Nanobody design against the archaeal large ribosomal subunit protein uL29

Target sequence: MVLKASDVREMDYLERRRALVDLREELMMLYSTQTGGGVSDNPAKAKILRKQIARILTVINEEKQEQFEDEV

Starting nanobody, numbered sequentially along the chain: QVQLVESGGGLVQAGGSLRLSCAASGSISSIKFMGWYRQAPGKQRELVATIHDDGSTNYADSVKGRFTISRDNAKNTVYLQMNSLKPEDTAVYYCRHITRQNGPFVIYWGQGTQVTVSS

The two are predicted to dock like this:
């Protein structure tokens, strides 16, 4: 159920990029609503979103490394 | 919780056609990405086709021109029209949905439906 790195590797390229954009937008919205000190509702959600963003970026970077190595 | 139910698999002769359906049930916020994957005996699961929320699609090279993916967002259902079937298409076909649940993405897999193409 949770989106694991192996699940991200099975996604196509556009799915990964679209998911990354959506997650970053959600995170930006959460940060913009925190200015008044109402952080208790947002910290757990922000952490979950940051985890998914990092997981997607890790897979994207793995593909860049593999493509670079294949050129040798 | 979301459950995916595939239907439409079966036995068909080479050159024939099948249409797979995958309906999502349960509590769903929205489904962002839908897709079909397959796993033949002794092989790794592979992407067959994906369809995205803007209607764009992606296909494995081995199925381009023969398979068509479509979705019905009102029914949370994805379809795979499979034409000009070959014995090499024999596999268990899985549907996969990726959706948002209160912010983060979650993934759901169907139980699979057998497709067998005889020569």
């Amino acid at each position: 159920m949770v989106l694991k790195a192996s699940d991200v590797r099975e996604m196509d390229y556009l799915e990964r990029r679209r998911a990354l954009v959506d997650l970053r937008e959600e995170l930006m919205m959460l940060y913009s609503t925190q200015t008044g000190g109402g952080v208790s509702d947002n910290p757990a959600k922000a952490k979950i979103l940051r985890k998914q963003i990092a997981r997607i970026l890790t897979v994207i970077n793995e593909e860049k490394q593999e493509q670079f190595e294949d050129e040798v | 919780q979301v459950q995916l139910v595939e239907s439409g698999g079966g036995l068909v002769q080479a050159g024939g056609s099948l249409r797979l359906s995958c309906a999502a049930s349960g509590s769903i916020s929205s489904i962002k990405f839908m897709g079909w994957y397959r796993q033949a005996p002794g092989k790794q699961r592979e992407l067959v086709a994906t369809i995205h929320d803007d209607g764009s699609t992606n296909y494995a090279d081995s199925v381009k021109g023969r398979f068509t993916i479509s979705r019905d967002n009102a029914k949370n259902t994805v379809y795979l029209q499979m034409n000009s079937l070959k014995p090499e298409d024999t596999a268990v076909y899985y549907c996969r949905h990726i959706t948002r649940q209160n912010g983060p993405f979650v993934i759901y897999w169907g139980q699979g439906t057998q497709v067998t193409v005889s020569s």

Nothing is measured in a lab: the structures are predictions, and each effect is judged by a computed score for the interface.

What does I98L + P104I + F105W do to the starting nanobody? In its CDR3 loop, Ile98 rests on the target's Met11, Pro104 on Ile48, and Phe105 on Leu3, Ala19, Asp22 and Leu23. Predicted affinity increases, making this the best design so far. Leu98 and Ile104 keep the same partners, Trp105 keeps all but Leu3, and the binder's Asn102 gains a hydrogen bond to the target's Lys45. Although two salt bridges disappear, the larger tryptophan may cover this mostly nonpolar patch better.

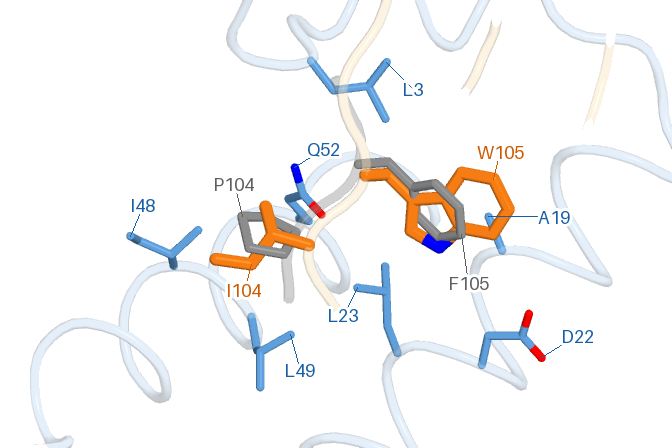
F105W and P104I near the target's Leu23 and Ile48, with old side chains gray, new ones orange and target residues blue. The close-ups each come from a single predicted structure, whose polar contacts are dashed; the text goes by what most predictions agree on, which may be fewer bonds.

How does D53S + G103K compare with that design? Asp53 in CDR2 forms a salt bridge with the target's Arg18, while Gly103 in CDR3 grazes Leu23, Glu26 and Leu49. Predicted affinity decreases sharply, so both substitutions are dropped. The nanobody cannot be placed reliably. Serine gives up a charge pair, and lysine may be too long for glycine's space.

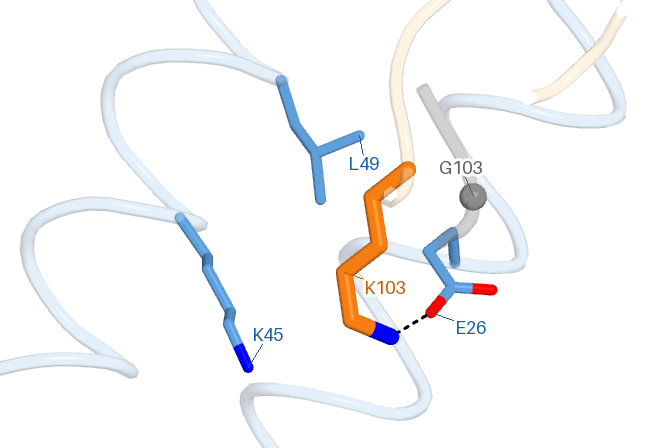
G103K near the target's Glu26, Lys45 and Leu49.

What about H52W + N102F + I104D + Y108L? His52 in CDR2 hydrogen-bonds to the target's Asp12 and touches Leu14 and Glu15. In CDR3, Asn102 bonds to Lys45, Ile104 meets Ile48, and Tyr108 brushes Met1. The predicted effect is strongly negative, and the design is set aside. No dependable complex emerges. Tryptophan may crowd its neighbors, and aspartate puts charge beside a hydrophobic residue.

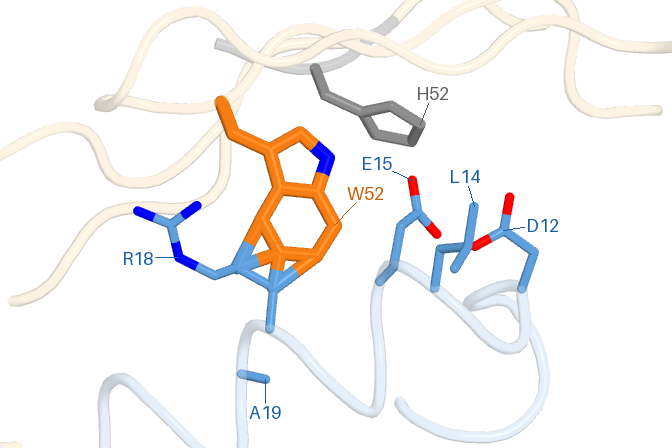
H52W beside the target's Asp12, Leu14 and Glu15.

What follows from R100Y + I107A in CDR3? Arg100 pairs with the target's Asp22 and Glu26. Ile107 touches Met1, Leu3 and Asp7 and shares a backbone hydrogen bond with Met1. The pair is predicted to strengthen binding and joins the best design so far. Tyr100 lies against Asp22 and hydrogen-bonds to its backbone and to Glu26, while Ala107 touches only Asp7. The binder's Gly103 and Trp105 gain backbone bonds to the target's Gln52 and Leu3 respectively, as contacts with Lys45 and Ile48 fade. The loop appears to settle differently, perhaps helped by the smaller alanine.

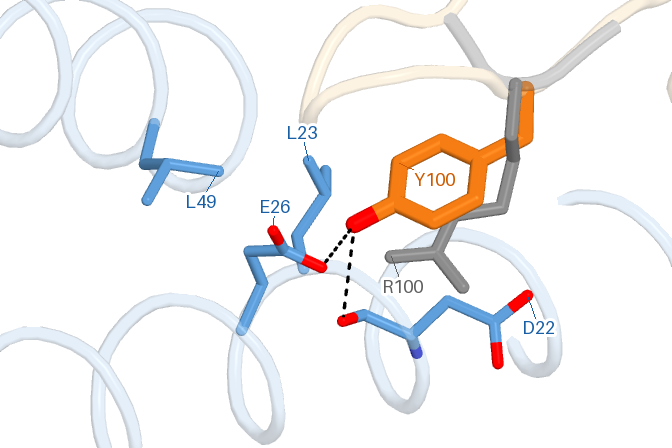
R100Y beside the target's Asp22 and Glu26.

How does M34Q + H52S + S56I + V106L fare? Met34 in CDR1 and Ser56 in CDR2 only skim the target's Glu15 and Leu14 respectively. His52 still bonds to Asp12, and Val106 in CDR3 rests on Met1. This design is superior by the score and becomes the best design so far. Gln34 and Ser52 make no lasting contact, but Ile56 sits against Leu14 and Leu106 keeps Met1. The binder's Leu98 also reaches Glu15, and Trp105 reaches Arg18. Added hydrophobic contact plausibly outweighs the lost histidine bond.

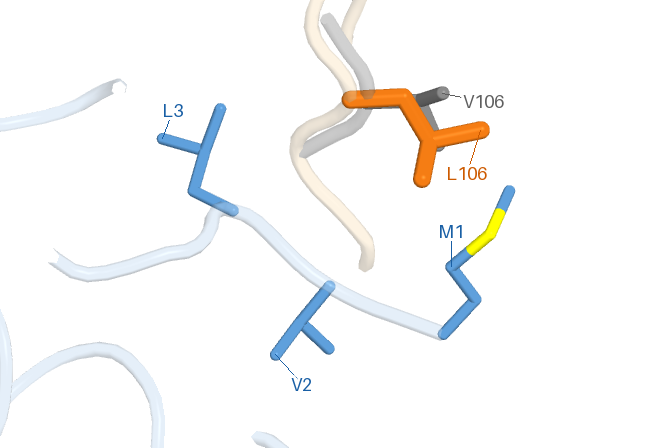
V106L beside the target's Met1, Val2 and Leu3.

What is the effect of Y100F + L106P? Tyr100 touches the target's Asp22 and bonds to Glu26, and Leu106 lies against Met1. Predicted affinity decreases steeply, and neither substitution is kept. The binder's position becomes uncertain. Phenylalanine lacks the hydroxyl for bonding to Glu26, while proline may distort the backbone right beside Trp105.

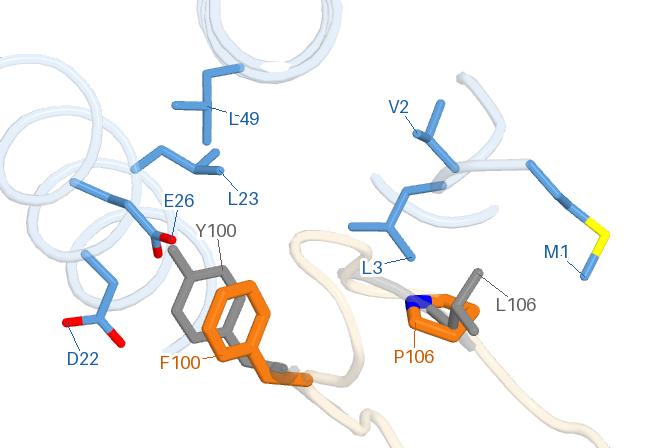
Y100F and L106P, laid onto the earlier design's pose, near the target's Glu26 and Met1.

And D53L + Y100V + L106P? The old residues engage the target's Arg18, its Asp22 and Glu26, and its Met1, in that order. The design is far inferior by the score and is discarded. Again the complex is unresolved. Two polar contacts are exchanged for hydrocarbon, although the recurring proline could be enough to explain the result.

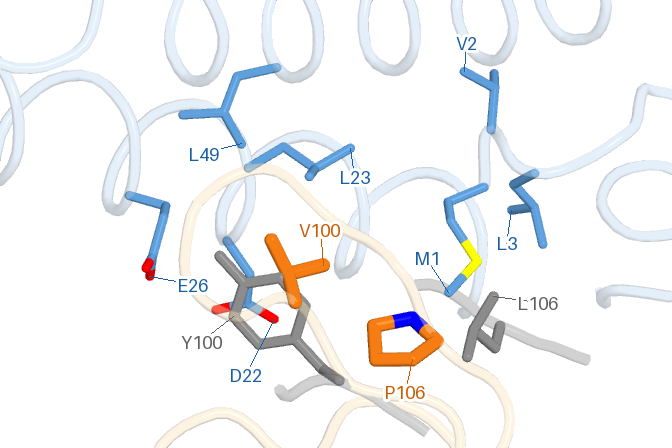
Y100V and L106P near the target's Asp22, Glu26 and Met1.

What happens with D53N + I56L + R96K + Y100K? Asp53 pairs with the target's Arg18, Ile56 touches Leu14, Arg96 in CDR3 forms a salt bridge with Glu15, and Tyr100 bonds to Glu26. The set is predicted to weaken binding greatly and is not adopted. The nanobody shifts, and Asn53 and Leu56 lose steady contact. Lys96 pairs with Asp7 and Glu10 instead, and Lys100 with Asp22 and Glu26. New salt bridges apparently cannot make up for a disturbed fit.

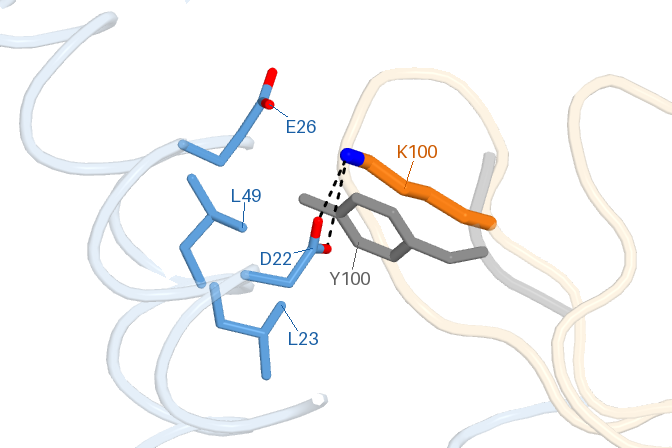
Y100K beside the target's Asp22 and Glu26.

Where does F33I + D53Y + R96H + G103K lead? Phe33 in CDR1 spans the target's Leu14, Glu15 and Arg18. Asp53 and Arg96 pair with Arg18 and Glu15, and Gly103 bonds to Gln52 through its backbone. The predicted effect is heavily negative, leaving the best design so far unchanged. No trustworthy arrangement is found, possibly because both salt bridges and the aromatic ring between them go at once.

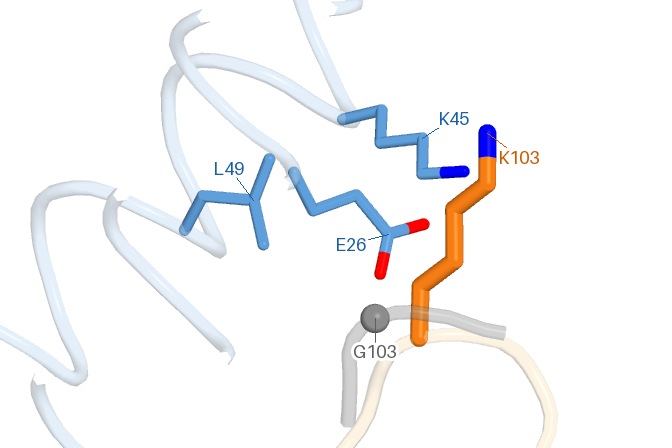
G103K, laid onto the earlier design's pose, near the target's Glu26, Lys45 and Leu49.

What does F33N + D53A + L98Y + Y100N bring? Phe33 and Asp53 both meet the target's Arg18, Leu98 touches Met11 and Glu15, and Tyr100 bonds to Glu26. Predicted affinity decreases by a wide margin, so the design is dropped. Asn33 hydrogen-bonds to Glu15 and Tyr98 to the Asp7 backbone, but Ala53 has no stable partner and Asn100 hardly reaches Asp22. The binder's Gly103 and Trp105 lose their backbone bonds to Gln52 and Leu3, suggesting a loosened CDR3.

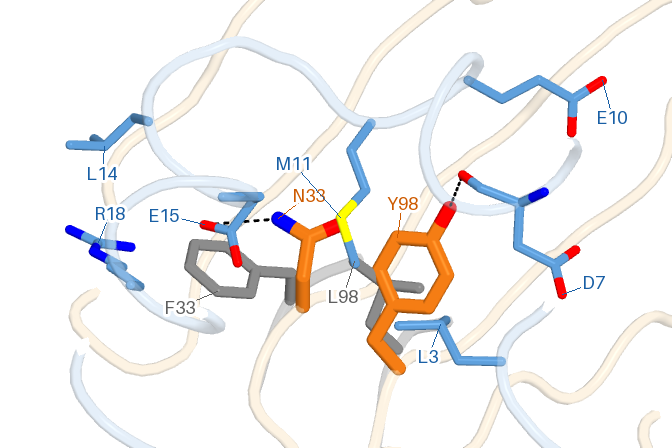
L98Y and F33N near the target's Asp7, Met11 and Glu15.

What if Y100R + I104P + W105F restores three starting residues? Tyr100 bonds to the target's Glu26, and Ile104 now touches Val2. Trp105 contacts Leu3, Arg18, Ala19, Asp22 and Leu23, with backbone bonds to Leu3 and Gln52. The design is much inferior by the score and is not retained. Arg100 pairs with Glu26 and Pro104 turns toward Ile48, Leu49 and Gln52, while Phe105 loses Leu3 and Arg18. Tryptophan's broader reach may matter, though three residues change together.

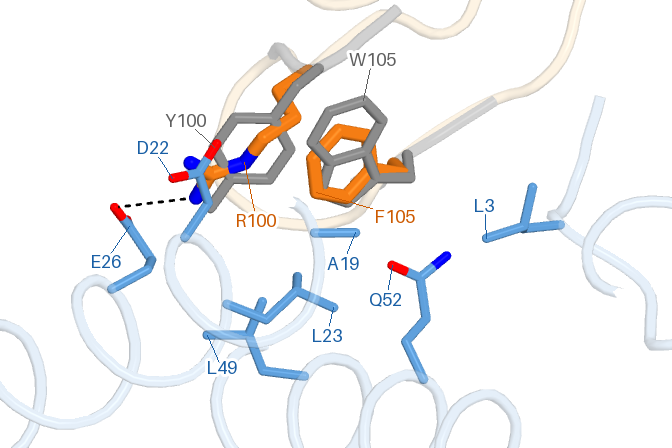
W105F and Y100R near the target's Leu3, Leu23 and Glu26.

How does K32D + G103T + L106F turn out? Lys32 in CDR1 sits near the target's Arg18, a like charge. Gly103 bonds to Gln52, and Leu106 touches Met1. Binding is predicted to weaken severely, and the substitutions are discarded. The nanobody docks differently, with Asp32 meeting the target's Tyr13, Arg17 and Lys64, and neither Thr103 nor Phe106 in steady contact. Reversing the charge looks helpful locally, but this combination seems to undo the original fit.

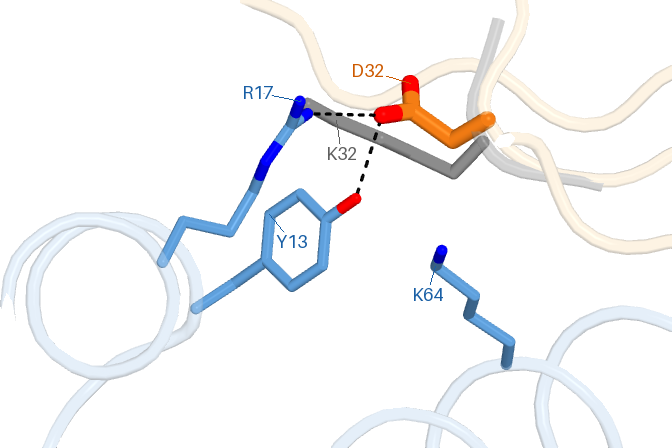
K32D near the target's Tyr13, Arg17 and Lys64, with the old binder laid onto the new pose.

What comes of F33Y + N58S + Y100L + I104V? Phe33 covers the target's Leu14, Glu15 and Arg18, and Asn58 in CDR2 hydrogen-bonds to Asp12. Tyr100 bonds to Glu26, and Ile104 touches Val2. Predicted affinity decreases greatly, so nothing carries forward. Tyr33 loses Leu14, while Ser58 and Leu100 merely graze Asp12 and Asp22. Val104 keeps Val2, but the binder's Thr50 also stops bonding to Asp12. Losing polar contacts at both ends of the site is a likely cause.

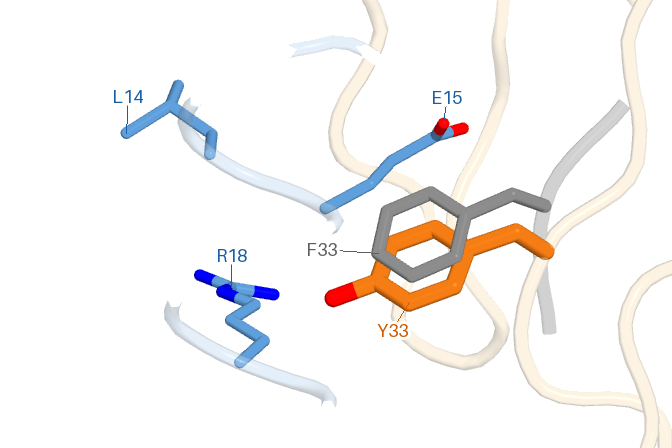
F33Y beside the target's Leu14, Glu15 and Arg18.

What does R96Y + N102F + L106I do? Arg96 pairs with the target's Glu15, Asn102 now only brushes Glu26 and Lys45, and Leu106 rests on Met1. The predicted effect is sharply negative, and the design is set aside. Its placement is unreliable. Tyrosine cannot supply the positive charge facing Glu15, which may matter more than exchanging leucine for its isomer.

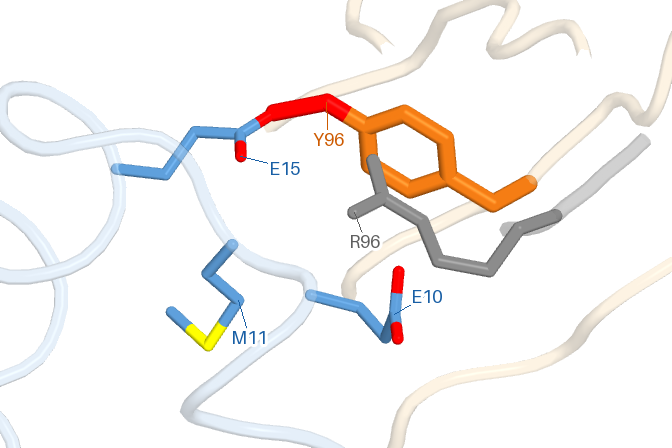
R96Y near the target's Glu10, Met11 and Glu15.

What about W105F + A107R? Trp105 bridges the target's Leu3 and the helix bearing Ala19 and Leu23, and Ala107 touches Asp7. This pair is far inferior by the score and is dropped. No clear binding position remains. Arginine could in principle pair with Asp7, but its bulk may not fit, and phenylalanine offers less surface than tryptophan.

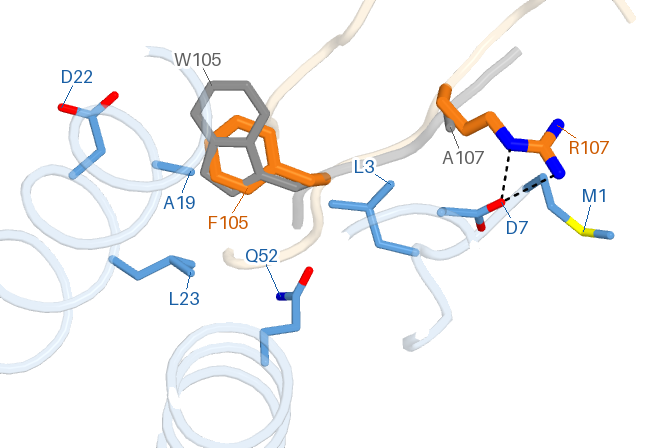
W105F and A107R near the target's Leu3, Asp7 and Leu23.

How does F33I + L98V + Y100L + L106N compare? Phe33 and Leu98 flank the target's Glu15, Tyr100 bonds to Glu26, and Leu106 meets Met1. Predicted affinity decreases drastically, and the best design so far stands. The complex is poorly defined. Three side chains shrink and the fourth turns polar beside a methionine, probably eroding the fit in several places.

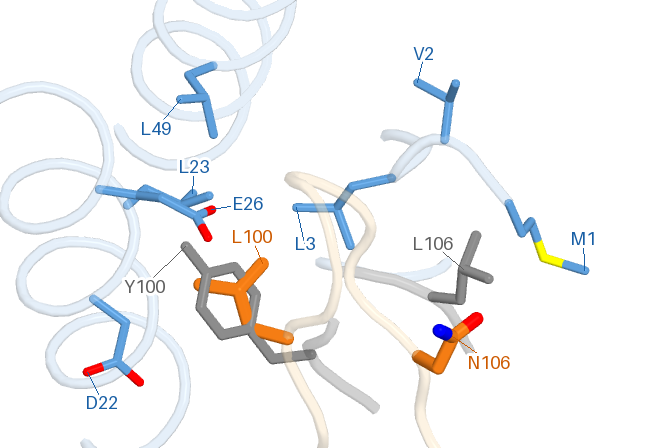
Y100L and L106N near the target's Asp22, Glu26 and Met1.

What is the result of F33Y + Y100S + I104L + L106F? Phe33 reaches the target's Leu14, Glu15 and Arg18, and Tyr100 reaches Asp22 and Glu26. Ile104 and Leu106 touch Val2 and Met1. The design is inferior by the score, though less dramatically, and is not kept. Tyr33 loses Leu14, Ser100 has no steady partner, Leu104 moves to Ile48 and Leu49, and Phe106 covers Met1 and Val2. Those hydrophobic contacts may partly offset the lost backbone bonds from the binder's Gly103 to Gln52 and Trp105 to Leu3.

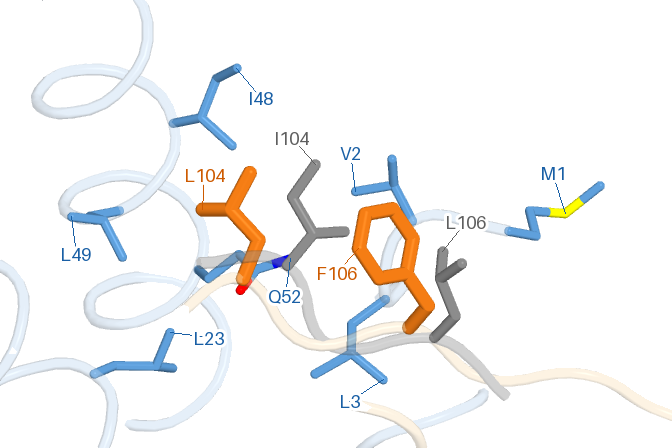
I104L and L106F near the target's Met1, Val2, Ile48 and Leu49.

What happens with D53Y + L98V? Asp53 pairs with the target's Arg18, and Leu98 lies against Met11 and Glu15. The pair is predicted to weaken binding greatly and is discarded. The nanobody has no dependable position. The missing salt bridge is a plausible cause, though the shorter valine may also leave a gap.

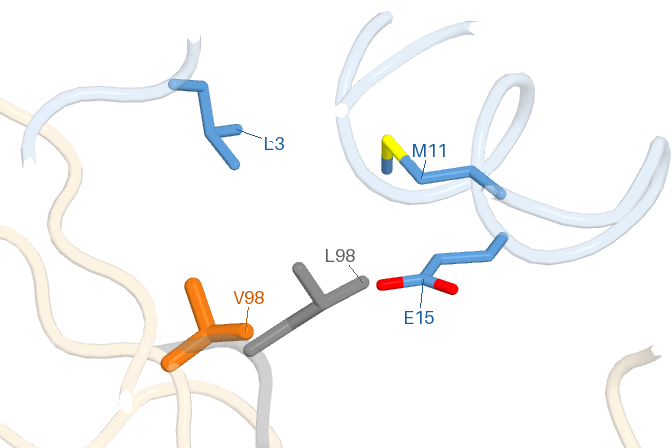
L98V near the target's Leu3, Met11 and Glu15.

And F33H + Y100H + W105I? These aromatic residues cover the target's Leu14, Glu15 and Arg18, its Asp22 and Glu26, and its Leu3, Ala19 and Leu23, respectively. The predicted effect is strongly negative, so the design is dropped. The placement is again uncertain, perhaps because each replacement offers less surface.

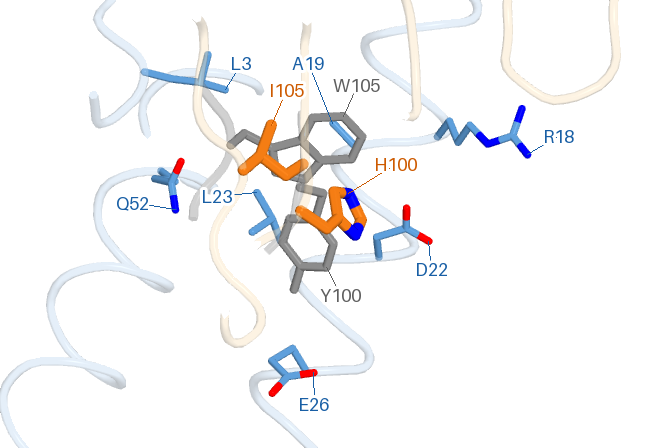
W105I and Y100H near the target's Leu3, Leu23 and Glu26.

The best design overall carries M34Q + H52S + S56I + I98L + R100Y + P104I + F105W + V106L + I107A. It is far superior to the start by the score, and its interface is predicted with confidence.

Final sequence: QVQLVESGGGLVQAGGSLRLSCAASGSISSIKFQGWYRQAPGKQRELVATISDDGITNYADSVKGRFTISRDNAKNTVYLQMNSLKPEDTAVYYCRHLTYQNGIWLAYWGQGTQVTVSS

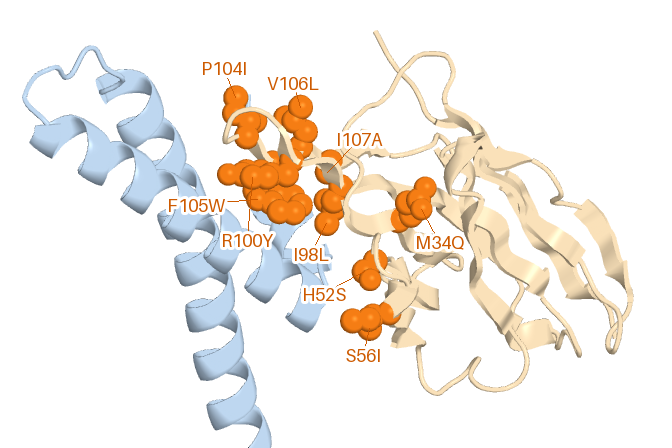
The whole final complex, target pale blue and binder pale orange, with side chains that differ from the start as orange spheres.

What does this target want from a binder? Since substitutions always come in groups, each preference is an inference. The predictions favor a CDR3 with tryptophan at 105, spanning the target's Leu3, Ala19 and Leu23, and tyrosine at 100, resting on Asp22 and bonding to Glu26. Around them they favor glycine at 103, alanine at 107, and aliphatic side chains at 98, 104 and 106 against the target's Met11, Val2 and Met1.

Along the target's charged helix, they favor the binder's Asp53 opposite Arg18, Arg96 opposite Glu15, and hydrophobic Phe33 and Ile56 over Leu14. The binder's Thr50 and Asn58 supply hydrogen bonds to the target's Asp12, while framework residues Tyr37, Arg45 and Trp109, never varied, hold Glu10.

The predictions disfavor designs that remove the charge at 53 or 96, shrink the rings at 33, 100 or 105, add bulk at 103 or 107, or put proline at 106. They also give little reward for new salt bridges when the surrounding fit is lost.